# Mutations at a nanobody interface with RuvA

A tyrosine projects from a helix at the binding site on the target, the Holliday junction branch migration subunit RuvA of *Vibrio cholerae* serotype O1. All structures and binding effects here are computed estimates, plausible but unmeasured.

Target sequence: MIGRLRGTLIEKLPPQILIEVGGIGYEVQMPMSCIYELPNIGEEAIIYTHFVVREDAQLLYGFNTVSERALFREVIKANGVGPKMGLAILSGMTANQFVTCVEKEDISTLIKLPGVGKKTAERLVVEMKDRLKGWGAGDLFTPATDAAPVDSTPVIAQNAQEEAMSALLALGYKPPQASKAVSQVAKAGMSSEELIREALKSMV

Starting nanobody: EVQLQASGGGLVQAGGSLRLSCAASRSLLEFLPIGWYRQAPGKQRELVASIGILGSTYYPDSVKGRFAISRDNAENTVYLQMNSLKPEDTAVYYCNTFDAALEAFWGQGTQVTVSS

A model of the two together, with the target as the first chain:
């Protein structure tokens, strides 16, 4: 339901942030690695959300990129791994660290995470290894430039890339495919529509 | 029911050093990242250092190179070494962590005052 929030950061108190959009404050649970990359309090941020509605709760889980959210959505598909455990895993290690652990079948590092026992770690490796194939290559989880927003062009370009990624993922492309296609065609000043069009041409 | 006890604050001249301690009532291995936060009058709490269970650390630019966080799992204690202190570092310092259920725990604050 709620897929993205664009607003002013009010609080950064991990594992939670408060982002104000149009006078409404949204409480969003985020992995520590994502919180570290957020701008300062009082500045604008864009948060990609996974919305969970239960009888007793309405919960927002947040990420800086659609690729990070896609990883979270894959992790919580594993048997015995819900949204809280998925967030705890990604708060105890980065997206790249997790993908590396799965790729190398590193059970001993995974069980160091609170709440992750041997059975859960083994299940994560078995279920995730094929699903995450290729996710460790390239810059899929590399943070966007940390350059301050000097003008609107760099921010618009980053937003255009995330919109193109979101569109390609919605069409059913895997995150590594989508990321590669977008990065291969990306040029300064391209709109999200131009990026999508050129990326699709490159993926025939 | 988790108790975090922060200590080591005080008055120090600019350019001086202080070491803060945060003692936990349970094993540090039960928690995700452990962080130090500070709150100056009229400001929101801000993170100044974090150390994860796998040992990785994080510092914002305002303190990077001056502050160092470390953990002693045998003593259930996290330390913040603060060097080259500036008057703008004056604040109440808090330690914080959260568990696998994402429940947050805060220590009581310790006052750090840096005189010019």
């Amino acid at each position: 339901m709620i897929g993205r929030l664009r607003g002013t950061l009010i609080e950064k108190l991990p594992p939670q942030i408060l982002i104000e959009v149009g006078g409404i404050g949204y409480e969003v649970q985020m992995p520590m690695s994502c919180i570290y990359e957020l701008p300062n309090i009082g500045e604008e941020a864009i948060i990609y959300t996974h919305f969970v509605v239960r009888e007793d709760a309405q919960l927002l889980y947040g990420f800086n990129t659609v690729s990070e959210r896609a990883l979270f959505r894959e992790v919580i598909k594993a048997n015995g791994v819900g949204p809280k455990m998925g967030l705890a895993i990604l708060s105890g290690m980065t997206a790249n660290q997790f993908v590396t652990c799965v790729e190398k079948e590193d059970i001993s590092t995974l069980i160091k995470l609170p709440g992750v026992g041997k059975k859960t770690a083994e299940r994560l490796v078995v279920e995730m290894k094929d699903r995450l194939k290729g996710w460790g290559a390239g810059d899929l989880f590399t943070p966007a430039t940390d350059a301050a927003p000097v003008d609107s062009t760099p921010v618009i370009a980053q937003n255009a890339q995330e919109e193109a990624m979101s569109a390609l993922l919605a069409l059913g492309y895997k995150p590594p495919q989508a990321s590669k296609a977008v990065s291969q065609v990306a040029k300064a000043g391209m709109s999200s529509e131009e990026l999508i069009r050129e990326a699709l041409k490159s993926m025939v | 029911e988790v108790q975090l006890q922060a200590s080591g604050g005080g008055l120090v001249q600019a350019g001086g050093s202080l070491r803060l301690s945060c003692a936990a009532s349970r094993s540090l291995l039960e928690f995700l990242p452990i962080g130090w936060y500070r709150q100056a009058p009229g400001k929101q709490r801000e993170l100044v250092a974090s150390i994860g269970i796998l040992g990785s650390t994080y510092y914002p630019d305002s303190v990077k190179g001056r502050f160092a966080i470390s953990r002693d799992n045998a003593e259930n204690t996290v330390y913040l070494q603060m060097n080259s202190l500036k008057p703008e570092d004056t604040a109440v310092y808090y330690c914080n962590t959260f568990d696998a259920a994402l429940e947050a725990f805060w220590g009581q604050g310790t006052q750090v005052t840096v005189s010019s």

Numbering is sequential along each chain, not by an antibody scheme. The tyrosine, target Y36, meets binder L47, S50 and Y58. Binder L32, I53 and A100 gather around target P114, while binder L102 rests against the helical target residues K84, L87 and A88. Each mutant is compared with its parent, the best nanobody so far.

## P33L

Binder P33, in CDR1, rests against target M32. Under P33L, predicted affinity for the target goes up, and the mutation is carried forward.

Leucine keeps that contact, although binder F98 loses target M32 and S91, and binder L102 loses target K84. The contacts do not explain the gain; release of proline's backbone constraint may contribute.

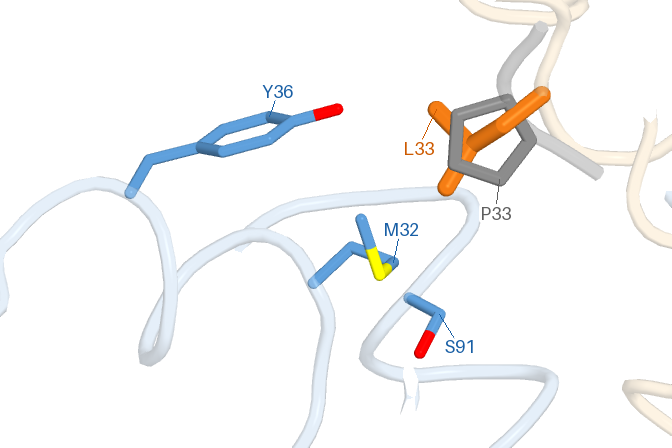
P33L, with the old side chain in gray, the new one in orange, and target M32, Y36 and S91 in blue. The close-ups each come from a single predicted structure, whose polar contacts are dashed; the text follows the consensus of the predictions, so the two can differ.

## I34M+G52L

Neither binder I34 in CDR1 nor G52 in CDR2 touches the target consistently. Mutant I34M+G52L shows enhanced predicted binding and becomes the parent.

Binder M34 makes no stable contact, but L52 and its neighbor I53 now reach target G92, and binder F98 regains target M32. Binder Y37 loses target P14, and binder Q44 loses a hydrogen bond to the target I10 backbone. Leucine plausibly fills space that glycine leaves empty, though neither mutation is tested alone.

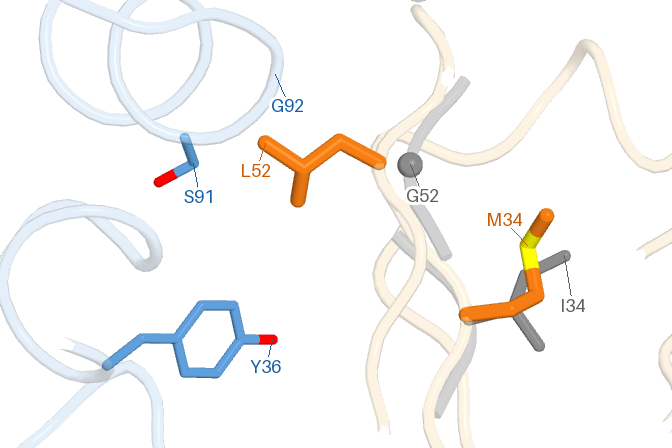
I34M+G52L, with target Y36, S91 and G92.

## S50N

Binder S50, in CDR2, lies against target Y36 and hydrogen-bonds to it. Binding after S50N is predicted to be reduced, so serine stays.

Asparagine keeps both interactions, and binder Y37 regains target P14. No lost contact accounts for the decline, but the larger amide may fit less comfortably beside the tyrosine.

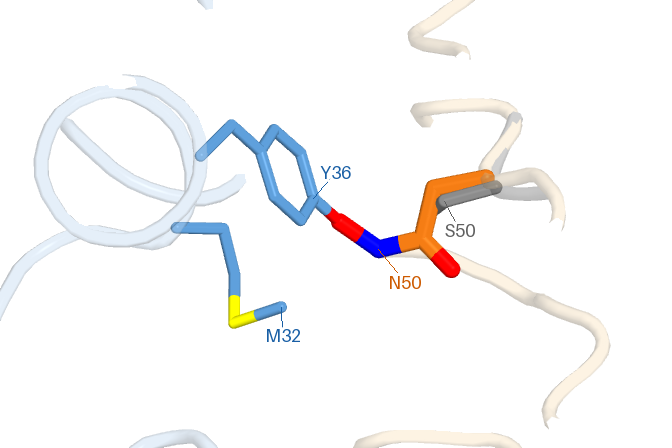
S50N, with target M32 and Y36.

## I53D

Binder I53, in CDR2, contacts target G92 and P114. Under I53D, modelled affinity goes down sharply, and the parent is retained.

Aspartate touches target G92 and L113 and forms a backbone-to-backbone hydrogen bond with that glycine, but loses target P114. The bond probably cannot repay the cost of stripping water from a carboxylate on this largely nonpolar patch.

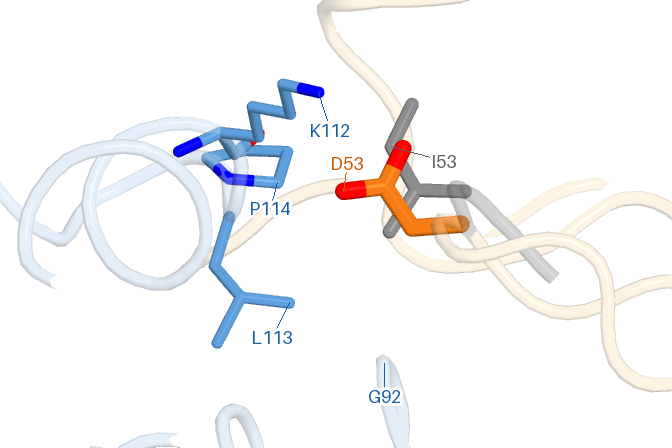
I53D, with target G92, K112, L113 and P114.

## L54Y+F98Y

Binder L54, in CDR2, sits against target M93, T109 and K112, while binder F98, in CDR3, meets target P14 and M32. Mutant L54Y+F98Y has roughly preserved binding in the prediction and is not adopted.

Both tyrosines keep these contacts and add hydrogen bonds to the target backbone, Y54 at target T109 and L113, and Y98 at target P14. Binder L32 also gains target L113. The new bonds may merely replace bonds to water, or the mutations may offset each other.

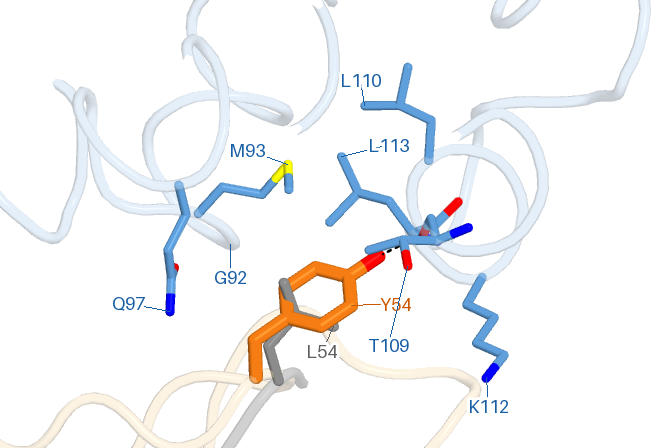
L54Y, with target G92, M93, Q97, T109, L110, K112 and L113.

## L102D

Binder L102, in CDR3, leans on target L87 and A88. Binding after L102D is predicted to be greatly reduced, and leucine stays.

The aspartate mutant cannot be placed reliably, so its contacts are uncertain. A charged group is probably a poor substitute for leucine against this hydrophobic stretch of helix.

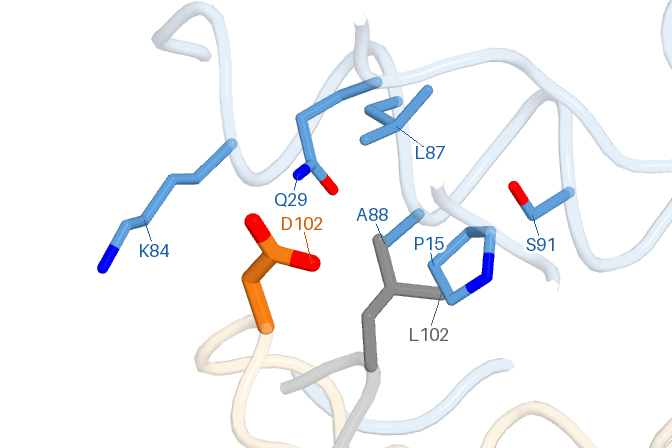
L102D, with target P15, Q29, K84, L87, A88 and S91.

## L102Q

Neutral, polar glutamine replaces the same leucine beside target L87 and A88. Under L102Q, computed affinity falls steeply, leaving the parent in place.

Glutamine still reaches both target residues. Occupying the space is apparently insufficient, perhaps because their nonpolar side chains offer the amide no hydrogen-bond partner.

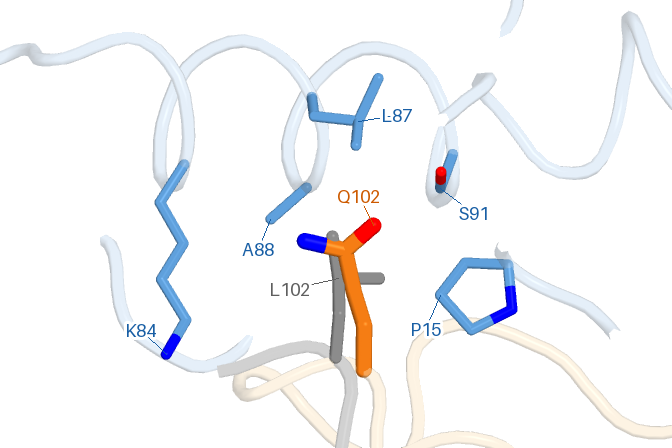
L102Q, with target P15, K84, L87, A88 and S91.

## E30L+Y58M

Binder E30, in CDR1, only grazes target P114, whereas binder Y58, in CDR2, lies against target Y36. Mutant E30L+Y58M shows diminished predicted binding and is set aside.

Binder L30 remains peripheral. M58 keeps target Y36 and adds target S33, and binder Y37 regains target P14. Losing the packing between aromatic rings may be the cost, but the two mutations are not separated.

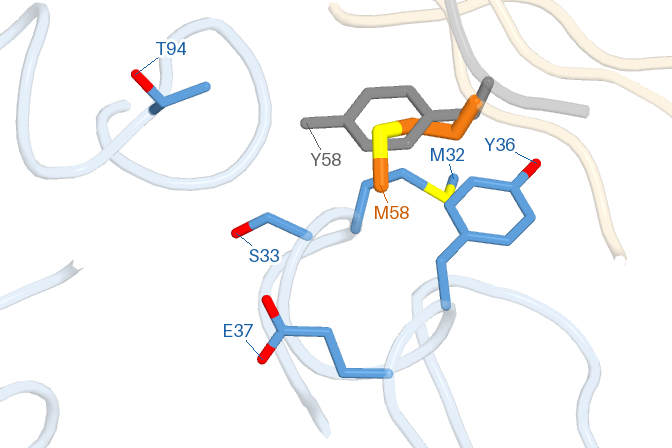
Y58M, with target M32, S33, Y36, E37 and T94.

## L102T

Short, beta-branched threonine replaces binder L102, which contacts target L87 and A88. Binding after L102T is expected to be much reduced, and the parent stands.

Threonine retains target A88 but loses target L87. Taken with aspartate and glutamine, it suggests that this position needs both the reach and the nonpolar character of leucine.

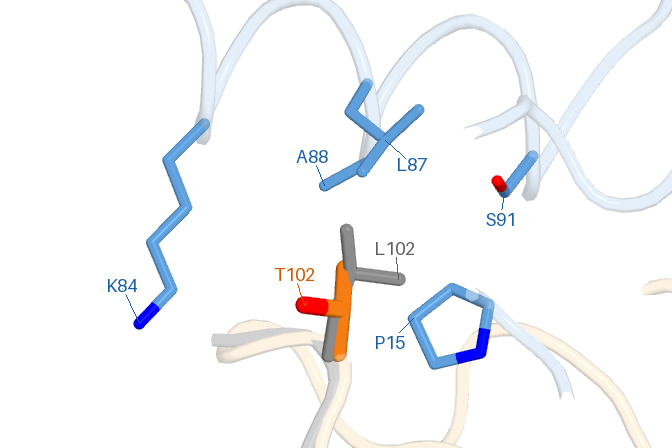
L102T, with target P15, K84, L87, A88 and S91.

## F31R+F98Y

Binder F31, in CDR1, brushes target P114, and binder F98 contacts target P14 and M32. Under F31R+F98Y, predicted affinity goes down markedly, and neither mutation is kept.

Binder R31 stays marginal, and Y98 keeps its packing without the hydrogen bond seen earlier. Target K112 shifts from binder L54 to I53, while L54 gains target Q97. Because F98Y is tolerated alongside L54Y, suspicion falls on F31R, which may remove support for the CDR1 loop. Neither mutant isolates that effect.

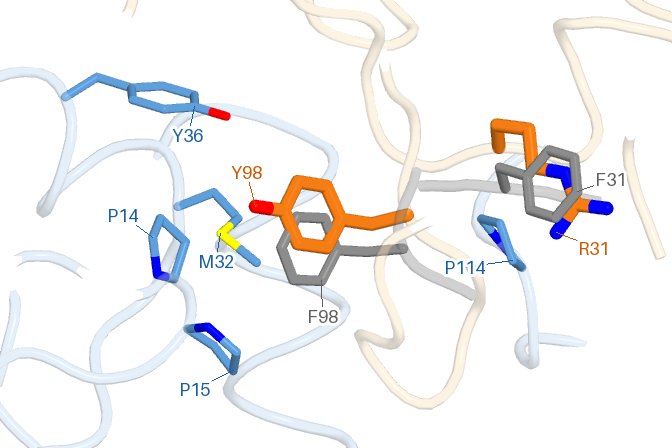
F31R+F98Y, with target P14, P15, M32, Y36 and P114.

## Y58H

Histidine replaces binder Y58, whose ring rests on target Y36. Mutant Y58H has diminished binding in the model, so tyrosine stays.

Histidine maintains the contact and adds a hydrogen bond to the target Y36 backbone. Its smaller, more polar ring may pack less effectively, a reading consistent with the methionine-containing mutant.

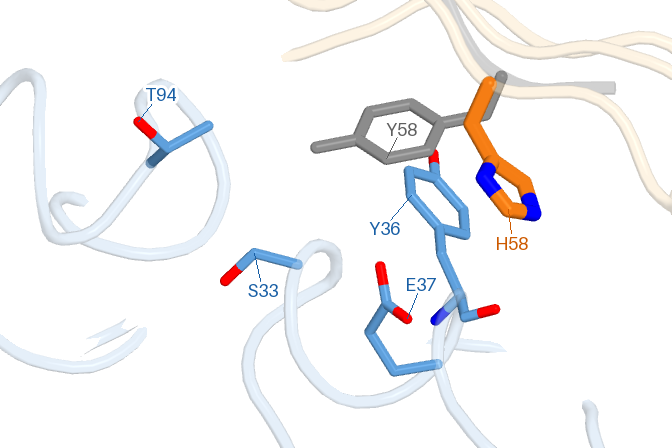
Y58H, with target S33, Y36, E37 and T94.

## L32Y+I53F

Binder L32, in CDR1, touches target A88 and P114, and binder I53 touches target G92 and P114. Binding after L32Y+I53F is predicted to be strongly reduced, and the pair is discarded.

Both rings keep the earlier contacts. Y32 adds target G92 and a hydrogen bond to the target P114 backbone, while F53 adds target K112 and L113. Binder L54 loses target K112. Two bulky rings around the same proline may crowd the interface, although either could be responsible alone.

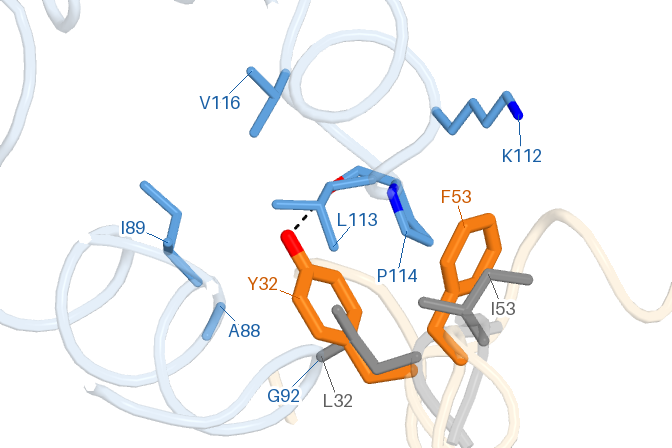
L32Y+I53F, with target A88, I89, G92, K112, L113, P114 and V116.

## L33T

Binder L33, introduced by the first mutation, contacts target M32. Under L33T, predicted affinity goes up, and this mutant becomes the parent.

Threonine keeps target M32 and both touches and hydrogen-bonds to target Y36, which loses its bond to binder S50. Binder L32 gains target S91, binder Q44 gains target I41, and binder L52 gains target Y36. Threonine probably suits this spot because it offers a methyl group for packing and a hydroxyl for the tyrosine, still without proline's constraint.

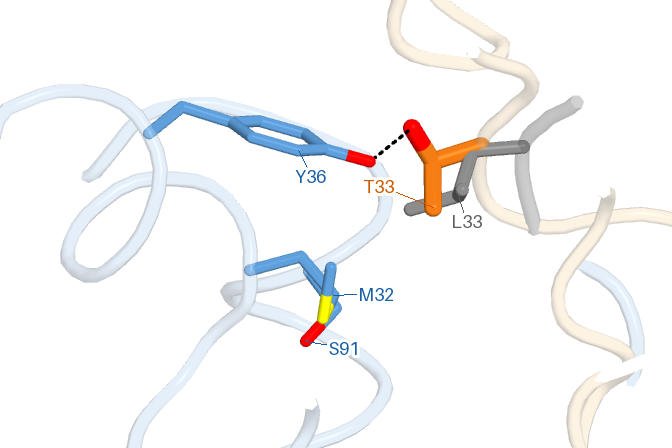
L33T, with target M32, Y36 and S91.

## S50I

In the new parent, binder S50 touches target Y36 without a hydrogen bond. Mutant S50I shows diminished computed binding and is not carried forward.

Isoleucine still meets target Y36, but binder T33 loses its packing there. Binder L32 also loses target S91, and binder Q44 loses target I41. Since both polar asparagine and nonpolar isoleucine fare worse than serine, size is the likely limit.

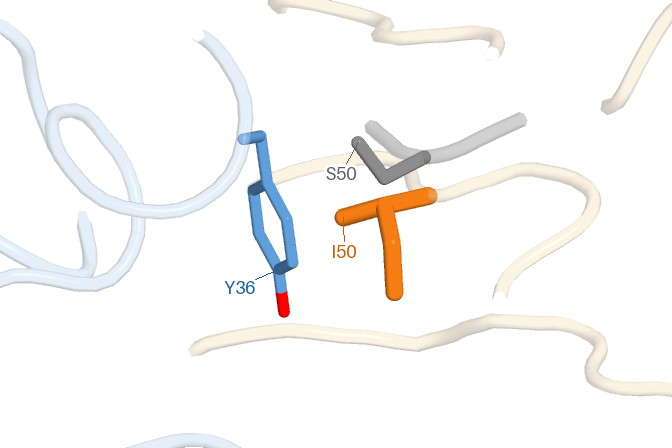
S50I, with target Y36.

## A100F

Binder A100, in CDR3, sits against target P114. Binding after A100F is predicted to be essentially unchanged, and alanine is retained.

Phenylalanine keeps target P114 and extends to target G115. There appears to be room for a ring beside this loop, but little benefit from it.

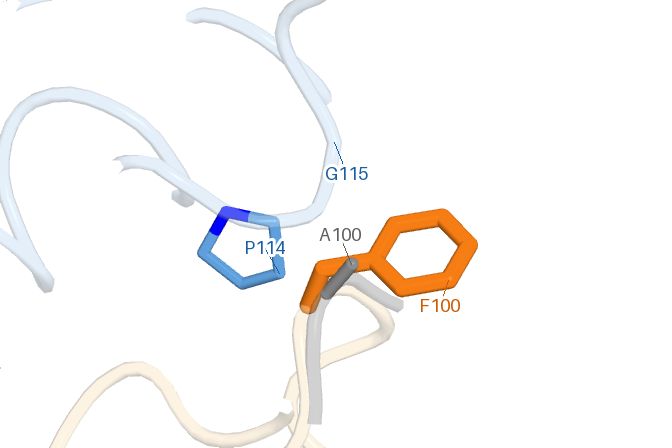
A100F, with target P114 and G115.

## The final design: P33T+I34M+G52L

The best design is the L33T mutant, which carries P33T+I34M+G52L relative to the start. Its predicted binding is far better than that of the starting nanobody, and its interface is modelled with confidence.

Final sequence: EVQLQASGGGLVQAGGSLRLSCAASRSLLEFLTMGWYRQAPGKQRELVASILILGSTYYPDSVKGRFAISRDNAENTVYLQMNSLKPEDTAVYYCNTFDAALEAFWGQGTQVTVSS

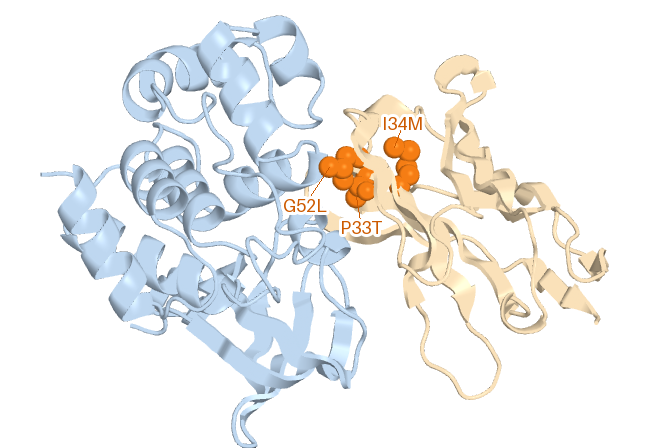
The whole final complex, with the target in pale blue, the binder in pale orange, and the side chains that differ from the start as orange spheres.

## What the predictions favor against RuvA

Around target Y36, the predictions favor threonine at binder position 33, where it can both pack and hydrogen-bond, a small serine at 50, and tyrosine at 58. Binder L52, introduced together with M34, spans target Y36, G92 and M93 in the final model.

Elsewhere, the favored contacts are mostly nonpolar. Binder L102 meets target P15 and L87 in the final model and outperforms every replacement tried. Aliphatic side chains at binder 32 and 53 cover the surface around target G92. Binder L54 and F98 supply further packing and together tolerate tyrosine, while position 100 accepts alanine or phenylalanine.

The predictions argue against polar or charged residues at binder 102, aspartate at 53, larger side chains at 50, and histidine at 58. They also disfavor L32Y+I53F, F31R+F98Y and E30L+Y58M as pairs. Extra contacts or hydrogen bonds alone do not reliably improve predicted binding, and matching side-chain size and polarity to each patch appears to matter more.